# Shaping an antibody Fv against a DUF2218 protein

The target, a DUF2218 domain-containing protein from Pseudomonadota (possibly one domain of it): MPAKQAQVSTTHASRYIKRLCKHFAHKVESTWDEQQGVTDFPFGRCVMQADGAQLALHCTADDDTQLERVCWVVTDHLERFSVAVEQGDALSVEWQAA

The starting Fv: VH: EVQLVQSGAEVKKPGSSVKVSCKASGGFFLVHAISWVRQAPGQGLEWMGGILVFMDETNYAQKFQGRVTITADESTSTAYMELSSLRSEDTAVYYCARTLLVLRSLYVDSWGQGTLVTVSS VL: NFMLTQPHSVSESPGKTVTISCTRSSGSIERYSVYWYQQRPGSAPTTVIYRNNNRASGVPDRFSGSIDSSSNSASLTISGLKTEDEADYYCQSSDLARYTLVFGGGTKLTVL

Backbone model:
Amino acid sequence: MPAKQAQVSTTHASRYIKRLCKHFAHKVESTWDEQQGVTDFPFGRCVMQADGAQLALHCTADDDTQLERVCWVVTDHLERFSVAVEQGDALSVEWQAA
Amino acid sequence: EVQLVQSGAEVKKPGSSVKVSCKASGGFFLVHAISWVRQAPGQGLEWMGGILVFMDETNYAQKFQGRVTITADESTSTAYMELSSLRSEDTAVYYCARTLLVLRSLYVDSWGQGTLVTVSS
Amino acid sequence: NFMLTQPHSVSESPGKTVTISCTRSSGSIERYSVYWYQQRPGSAPTTVIYRNNNRASGVPDRFSGSIDSSSNSASLTISGLKTEDEADYYCQSSDLARYTLVFGGGTKLTVL
């Protein structure tokens, strides 16, 4: 199963997990707690974990095309949320093969 | 490779509306955003708005808020831009564009061929 | 919001070097990457520089991009000018918090 992962440095990982999963829950199955979030897109899955000063992201899908779709949707929302004045992190997501 | 093919040129009267289509080939329509950019004769590029196709999330430039509607139809891989209450200064070439996000920056990686909309009485 | 200011036109002889500036009116030029597009008459734009200083596929190595934080500006430099380089050039940056693309006003390059 194609997969990609990223480690994003932040002291606000739990807050980003909540914001991402709550936002996605408007459209898809998305659940979270203080340490983990899982979002099930029609085209794949993203697992999010708070790990010390990092947000760990792990995306999976049935093929590379669908995997790119999962990664893009997650990246777009995380990076957009991170540049809001109220959070101040200005995160960048760099995906690696898993 | 993504190709964006737009509908043909249109001539419109002031006060009417125009709806321009943008069909994506390939199979990547749903993975990215589609933006609309216009260019009046002899003028520069002006971003009008865009849509995140999967989430159906739209963002519009303040100048066009209330006059522009951007939609997408996933089943046909087609995005649409509708501009209402047309004025002569809306005469322009309208481009659709695939927009990517990399390292916190939005950019255009593919442009449609453009659609000339002429607004005249 | 912010603006990107470019010179309206530049001209130079074949074989010479031209630099096109792109100055950001507010906020740091370094916060978001700068992209450069080339547009020939009657054609859609194409990307020539992505992420400040990377050439797009098929773009000659005589095209280069740079950032100058002290002047809050980006630059497109074209060395060894050829007549085929005659085009309009646009810089572009982002306001990601508002999900906005911002283009510079464009620069007409004439190769005499």
């Amino acid at each position: 199963m194609p997969a990609k992962q990223a480690q994003v440095s932040t002291t606000h990982a739990s807050r980003y997990i909540k914001r991402l999963c709550k936002h996605f829950a408007h459209k898809v199955e998305s659940t979270w707690d203080e340490q983990q979030g899982v979002t099930d897109f029609p085209f794949g899955r993203c697992v999010m974990q708070a790990d010390g000063a990092q947000l760990a992201l792990h995306c999976t899908a049935d093929d590379d095309t669908q995997l790119e779709r999962v990664c893009w949707v997650v990246t777009d929302h995380l990076e957009r949320f991170s540049v809001a004045v109220e959070q101040g992190d200005a995160l960048s997501v760099e995906w690696q093969a898993a | 490779e993504v190709q964006l093919v737009q509908s043909g040129a249109e001539v419109k009267k002031p006060g009417s509306s125009v709806k321009v289509s943008c069909k994506a080939s390939g199979g990547f329509f749903l993975v990215h955003a589609i933006s609309w950019v216009r260019q009046a004769p002899g003028q520069g590029l002006e971003w009008m708005g865009g849509i995140l196709v999967f989430m159906d999330e739209t963002n519009y430039a303040q100048k066009f808020q209330g006059r522009v509607t951007i939609t997408a139809d996933e089943s046909t891989s087609t995005a649409y831009m509708e501009l209402s209450s047309l004025r002569s200064e809306d005469t322009a070439v309208y481009y659709c564009a695939r927009t990517l996000l990399v390292l916190r920056s939005l950019y255009v990686d593919s442009w449609g061929q453009g659609t000339l909309v002429t607004v005249s009485s | 919001n912010f603006m990107l200011t470019q010179p309206h036109s530049v001209s130079e002889s074949p074989g010479k070097t031209v630099t096109i500036s792109c100055t950001r009116s507010s906020g740091s030029i370094e916060r978001y990457s700068v992209y450069w597009y080339q547009q020939r008459p009657g054609s859609a734009p194409t990307t020539v520089i992505y992420r400040n200083n990377n050439r797009a596929s098929g773009v000659p190595d005589r095209f280069s991009g740079s950032i100058d934080s002290s002047s809050n500006s980006a630059s497109l430099t074209i060395s060894g000018l050829k007549t085929e380089d005659e085009a309009d050039y646009y810089c572009q940056s982002s306001d990601l918090a508002r999900y906005t693309l911002v283009f510079g006003g464009g620069t007409k390059l004439t190769v005499l």

Antibody residues carry H: or L: for the heavy or light chain, target residues have no prefix, and numbering is sequential along each chain. Every structure and binding outcome here is computed, and none is measured.

The site is mostly helical. CDR-H1 lies along Thr65, Arg69 and Trp72, while CDR-H2 reaches a largely hydrophobic patch around Phe24, Val28, Phe41 and Phe43. CDR-H3 and CDR-L3 meet a charged stretch made of Asp76, Glu79 and Arg80, with Val83 alongside.

## CDR-H1 and the Trp72 face

The first candidate is H:F29Q/H32R/L103G. At the start, H:Phe29 has no stable contact, H:His32 rests on Trp72, and H:Leu103 grazes Glu79, Ser92 and Val93. The combination is worth a look, because it is predicted to improve binding, and it becomes the incumbent, the design on which the next candidate is built.

H:Gln29 now meets Thr65, H:Arg32 keeps Trp72 and adds a salt bridge to Asp76, and H:Gly103 makes no lasting contact. Salt bridges also form from H:Asp56 to Lys27 and from H:Glu74 to Arg69, although H:Arg104 loses part of its hold. Charge pairing with Asp76 plausibly helps, but the credit belongs to the whole set.

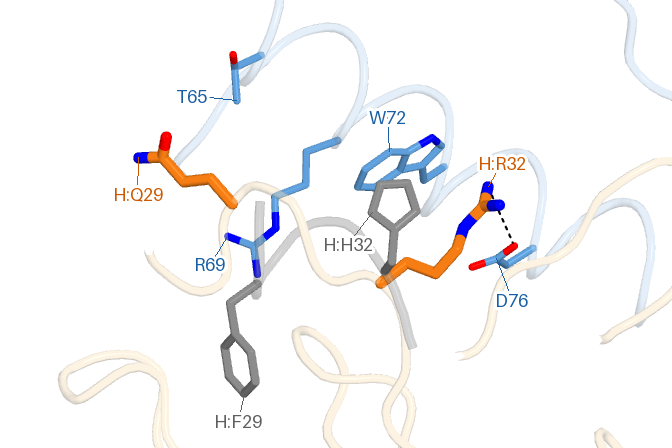
H:H32R and H:F29Q, with old side chains in gray, new ones in orange, and the target's Thr65, Arg69, Trp72 and Asp76 in blue. In every panel, a dashed line is a polar contact in that particular model; the discussion ignores those that don't recur across predictions.

H:L30W replaces a leucine that only brushes Thr65 and Trp72. The predicted consequence is weakened binding, so the leucine stays. The indole merely skims Thr65 and Glu68, which suggests added bulk with nowhere to be buried.

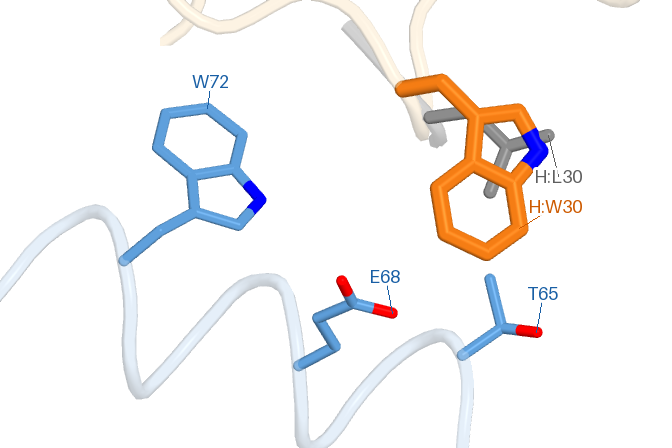
H:L30W beside Thr65, Glu68 and Trp72.

## The light-chain loops

L:L101I changes a CDR-L3 residue with no stable target contact. Our model estimates that it boosts binding greatly, and this candidate becomes the incumbent. The isoleucine does not engage the target either. However, H:Arg104 recovers its backbone hydrogen bond to Glu79 and its contact with Leu91, while Arg80 trades a salt bridge with H:Glu57 for a hydrogen bond with H:Asn59. The effect looks indirect, perhaps because the β-branched side chain alters how neighbouring loops sit.

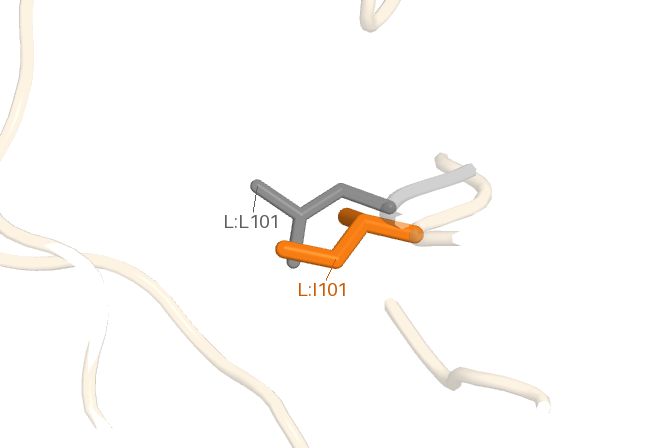
L:L101I, with no target residue near enough to draw.

L:E30R reverses a charge in CDR-L1, where the glutamate has no regular partner on the target. The reversal is of interest because it leaves predicted binding about where it was, and it is not carried forward. Arginine finds no partner either, consistent with a position outside the interface.

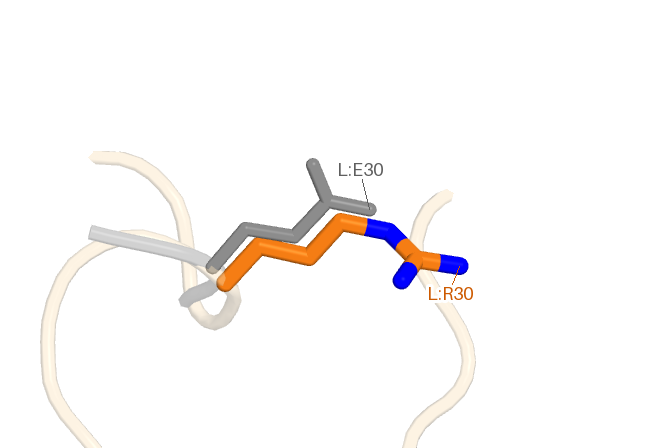
L:E30R, with no target residue within drawing range.

L:L96Q alters a leucine lying against Glu79, Arg80 and Val83. The computed consequence is greatly weakened binding, and the incumbent stands. The complex cannot be placed reliably, so there are no new contacts to read. A polar amide is presumably a poor replacement against Val83 and the aliphatic stems of the charged residues.

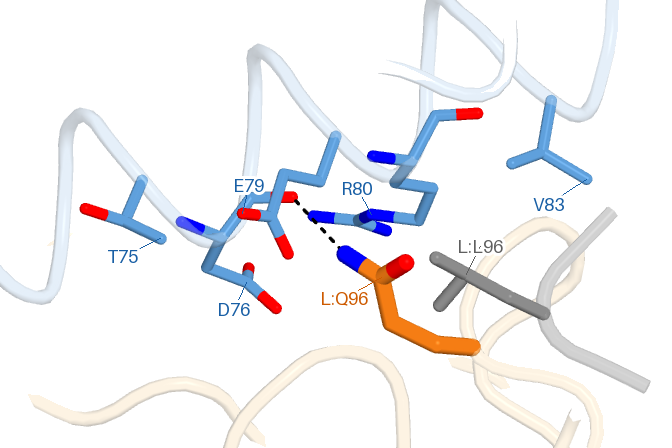
L:L96Q with Glu79, Arg80, Val83 and their neighbours.

## Around Asp76 and Val83

In H:L52Y/L101I with L:R98H, both heavy-chain leucines start out against Asp76, and L:Arg98 just reaches Arg80. This set deserves a look because it is predicted to impair binding, and it is dropped. H:Tyr52 hydrogen-bonds to Asp76 and touches His77, H:Ile101 keeps Asp76, and L:His98 has no stable contact. Meanwhile, H:Phe54 loses Val73 and its backbone hydrogen bond to Lys27. The new polar contact may not repay that disturbance, though no single substitution can be blamed.

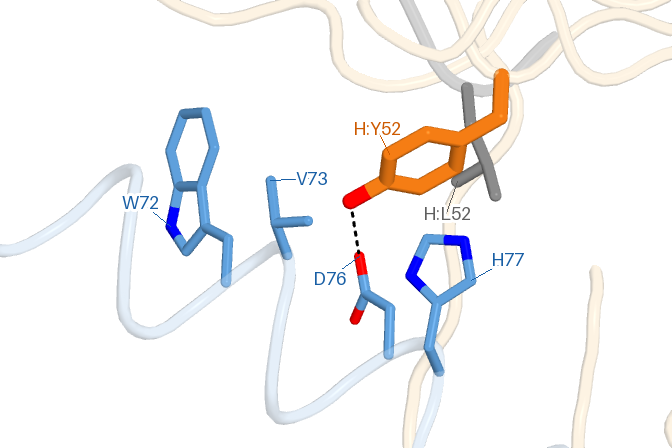
H:L52Y among Trp72, Val73, Asp76 and His77.

H:L100F enlarges a CDR-H3 leucine that makes no persistent target contact. The modelled result is strengthened binding, and the substitution joins the incumbent. The phenylalanine also stays off the target, but H:Met55 gains contact with Val73. The ring may support the loops from within the Fv, although the contacts do not establish this.

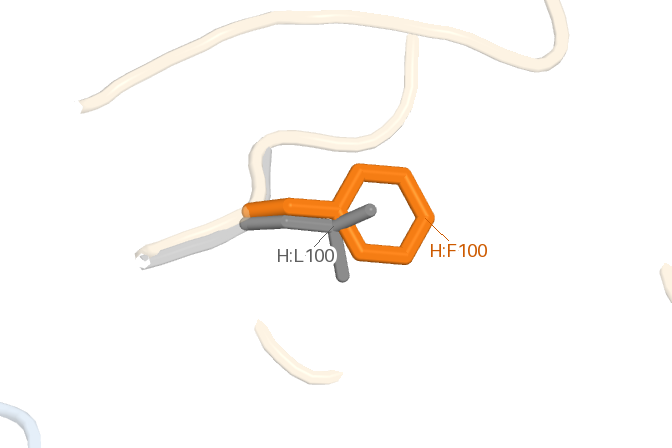
H:L100F, with no target residue close enough to show.

L:A97Y replaces an alanine that sits against Val83. Our model estimates that it diminishes binding, so alanine is retained. Tyrosine covers both Val83 and Ala84, but across the interface H:Phe54 loses Val73 and H:Met55 loses His77. Extra bulk at this edge may shift the Fv at the expense of CDR-H2.

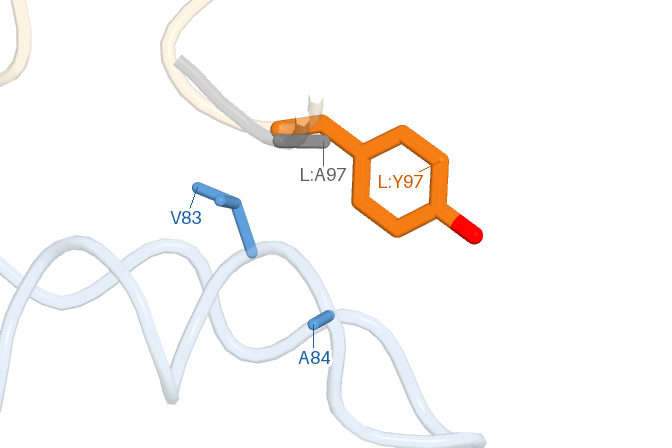
L:A97Y next to Val83 and Ala84.

## CDR-H1 and its CDR-H2 neighbours

H:R32W exchanges the arginine that lies on Trp72 and pairs with Asp76. It merits attention because it is predicted to impair binding severely, and the arginine stays. Tryptophan spreads over Glu68, Arg69 and Trp72 but cannot form the salt bridge, and CDR-H2 loses contacts with Phe41 and Val73. Broader packing seems a poor trade for a charge pair that may help position the antibody on the helix.

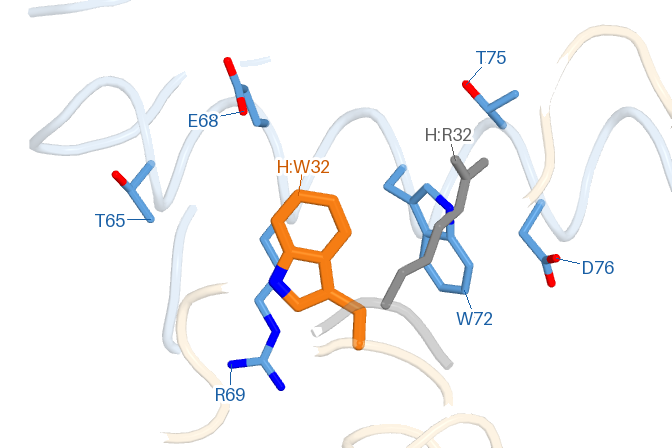
H:R32W with nearby residues including Glu68, Arg69, Trp72 and Asp76.

H:R32L/L52E/D56G changes the same arginine, along with H:Leu52, which now only grazes Asp76 and His77, and H:Asp56, which brushes Lys27. The expected consequence is weaker binding, leaving the incumbent in place. H:Leu32 touches Trp72 and Asp76 without a salt bridge, H:Glu52 meets His77, and H:Gly56 has no lasting contact. H:Glu57 regains its bridge to Arg80 but also sits close to Asp76. Removing a positive charge while gathering carboxylates near that aspartate is probably unfavourable, though the individual effects cannot be separated.

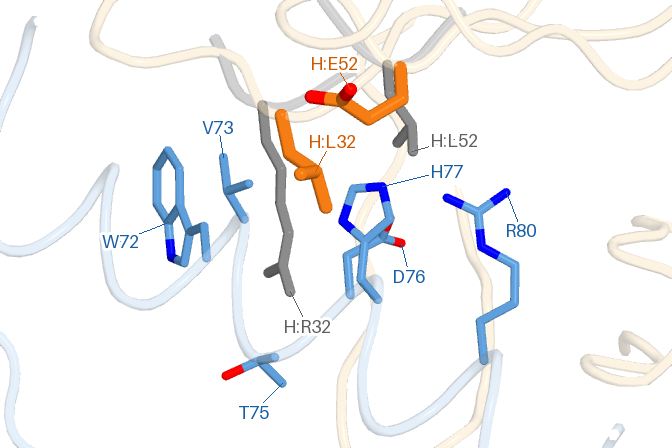
H:R32L and H:L52E in the vicinity of Trp72, Asp76, His77 and Arg80.

H:V31F replaces a valine in glancing contact with Trp72. Our model estimates a steep fall in binding, and the valine is kept. Phenylalanine engages Trp72 no better. H:Asp56 gains a salt bridge to Lys27, but H:Phe54 loses Val73 and H:Met55 loses His77. The ring may crowd the loops, though these modest shifts do not explain so large a loss.

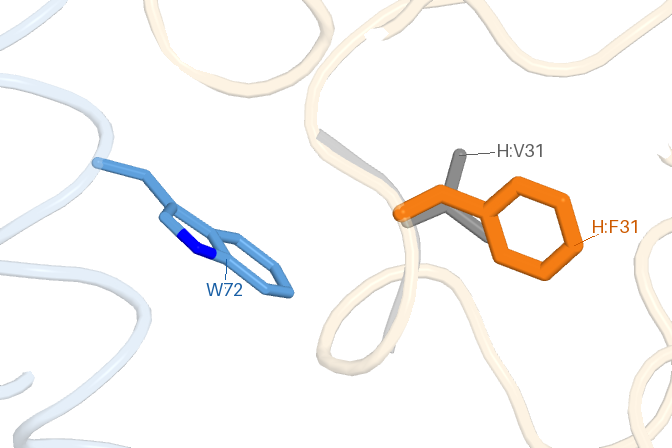
H:V31F alongside Trp72.

## The Glu79–Arg80 stretch and the aromatic patch

L:L96E returns to the leucine on Glu79, Arg80 and Val83. It is worth examining because predicted binding is badly impaired, and it is not adopted. Of those contacts, glutamate keeps only Val83, and it forms no salt bridge with Arg80. Repulsion from Glu79 might contribute, but neutral glutamine also fares poorly, so lost hydrophobic packing is the simpler explanation for both.

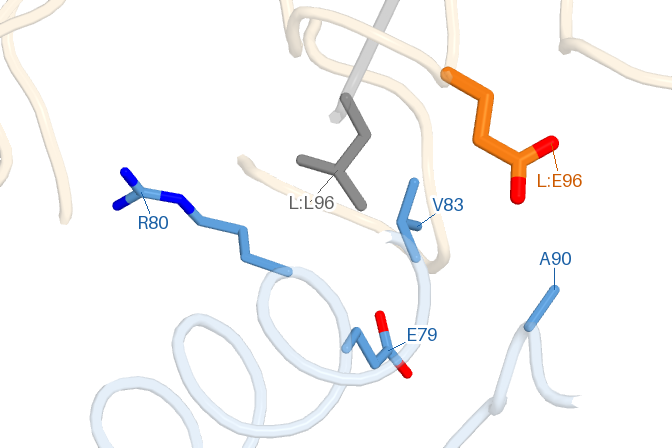
L:L96E with Glu79, Arg80, Val83 and Ala90.

H:Q29N/R32F/R104K alters the glutamine on Thr65, the arginine on Trp72 and Asp76, and H:Arg104. The last of these lies across Glu79, Val83, Ala90 and Leu91, hydrogen-bonding through its own backbone to Glu79 and also to the backbone of Ala90. The predicted consequence is much weaker binding, and the incumbent holds.

H:Asn29 only skims Thr65 and Arg69, and H:Phe32 covers Glu68, Arg69 and Trp72 without the salt bridge. H:Lys104 hydrogen-bonds to Ser92 but gives up Leu91 and the arginine's hydrogen bonds. H:Phe54 also leaves Lys27, Val28 and Phe41. The pattern at position 32 echoes H:R32W, so the lysine's own cost is unknown.

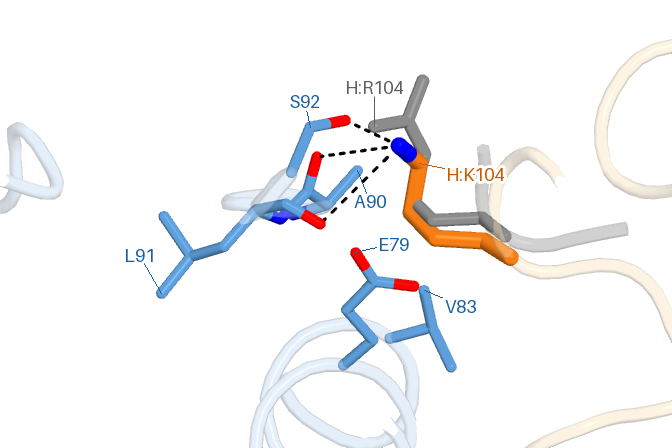
H:R104K among Glu79, Val83, Ala90, Leu91 and Ser92.

L:Y99N shortens a side chain that leans on Arg80. By our model's estimate binding diminishes, so tyrosine remains. Asparagine still touches Arg80, but that residue swaps its hydrogen bond with H:Asn59 for a salt bridge with H:Glu57, and H:Arg104 loses Val83. The aromatic ring probably gives Arg80 a better surface than a small amide can.

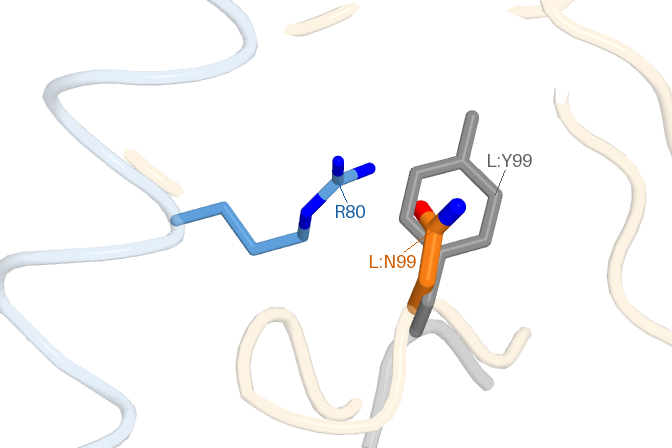
L:Y99N beside Arg80.

H:M55L replaces the methionine nestled among Phe24, Lys27, Val73 and His77. This conservative substitution repays a look, because it is predicted to impair binding sharply, and methionine is retained. Leucine contacts Phe24, Phe41 and Val73, while H:Phe54 moves from Lys27, Val28 and Phe41 to Arg69 and Trp72. A flexible, unbranched side chain may be what lets these neighbours share the patch.

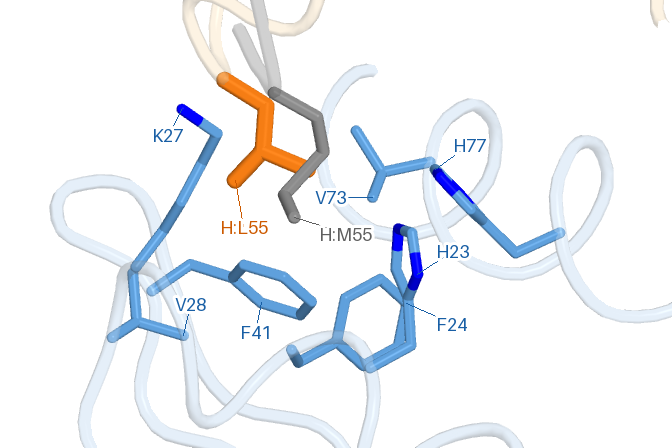
H:M55L with surrounding residues including Phe24, Lys27, Phe41, Val73 and His77.

L:Y99R puts a positive charge in place of the tyrosine against Arg80. The computed consequence is greatly weakened binding, and the incumbent is unchanged. L:Arg99 forms a salt bridge to Asp76 but lies against the like-charged Arg80. H:Arg32 loses its own bridge to Asp76, and H:Phe54 loses Lys27 and Val28. Repulsion and competition for the aspartate likely add to the cost of removing the ring.

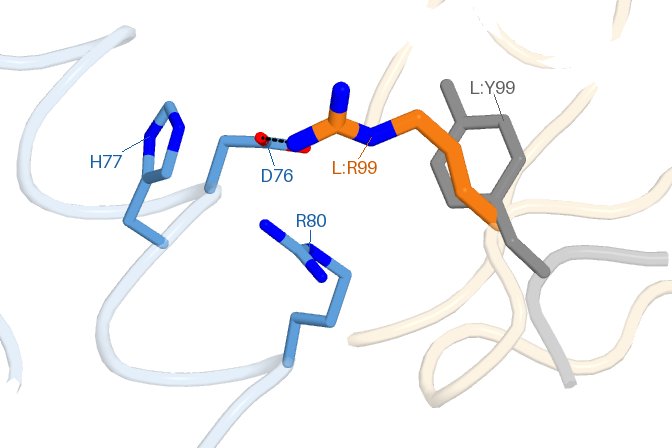
L:Y99R near Asp76, His77 and Arg80.

## The whole interface

The best design combines H:F29Q/H32R/L100F/L103G with L:L101I. It is predicted to bind far better than the start, and its interface is modelled with confidence.

Its sequence: VH: EVQLVQSGAEVKKPGSSVKVSCKASGGFQLVRAISWVRQAPGQGLEWMGGILVFMDETNYAQKFQGRVTITADESTSTAYMELSSLRSEDTAVYYCARTFLVGRSLYVDSWGQGTLVTVSS VL: NFMLTQPHSVSESPGKTVTISCTRSSGSIERYSVYWYQQRPGSAPTTVIYRNNNRASGVPDRFSGSIDSSSNSASLTISGLKTEDEADYYCQSSDLARYTIVFGGGTKLTVL

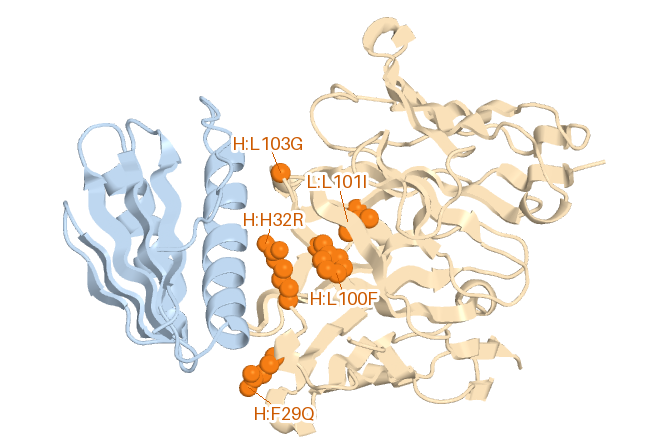
The final complex, with the target in pale blue, the Fv in pale orange, and side chains that differ from the start as orange spheres.

The predictions favor hydrophobic contacts on either side of a charged centre. On one side, H:Phe54 and a flexible H:Met55 fill the patch around Phe24, Phe41 and Val73. On the other, a nonpolar L:Leu96 and a small L:Ala97 cover Val83, while H:Arg104 reaches Glu79 and the Ala90 loop. Between them, a positive H:Arg32 pairs with Asp76 and an aromatic L:Tyr99 supports Arg80. Polar residues complete the interface, with H:Gln29 at Thr65, H:Glu57 at His23 and His77, H:Asn59 at Arg80, and H:Glu74 at Arg69.

Away from direct contact, the predictions favor hydrophobic adjustments in the form of L:Ile101 and H:Phe100. They argue against large aromatics at H:30, H:31, H:32 and L:97, polar residues at L:96, leucine at H:55, and a positive charge at L:99. A new local contact often comes with weaker predicted binding when H:Phe54 and H:Met55 lose some of theirs, so each substitution should be judged across the whole interface.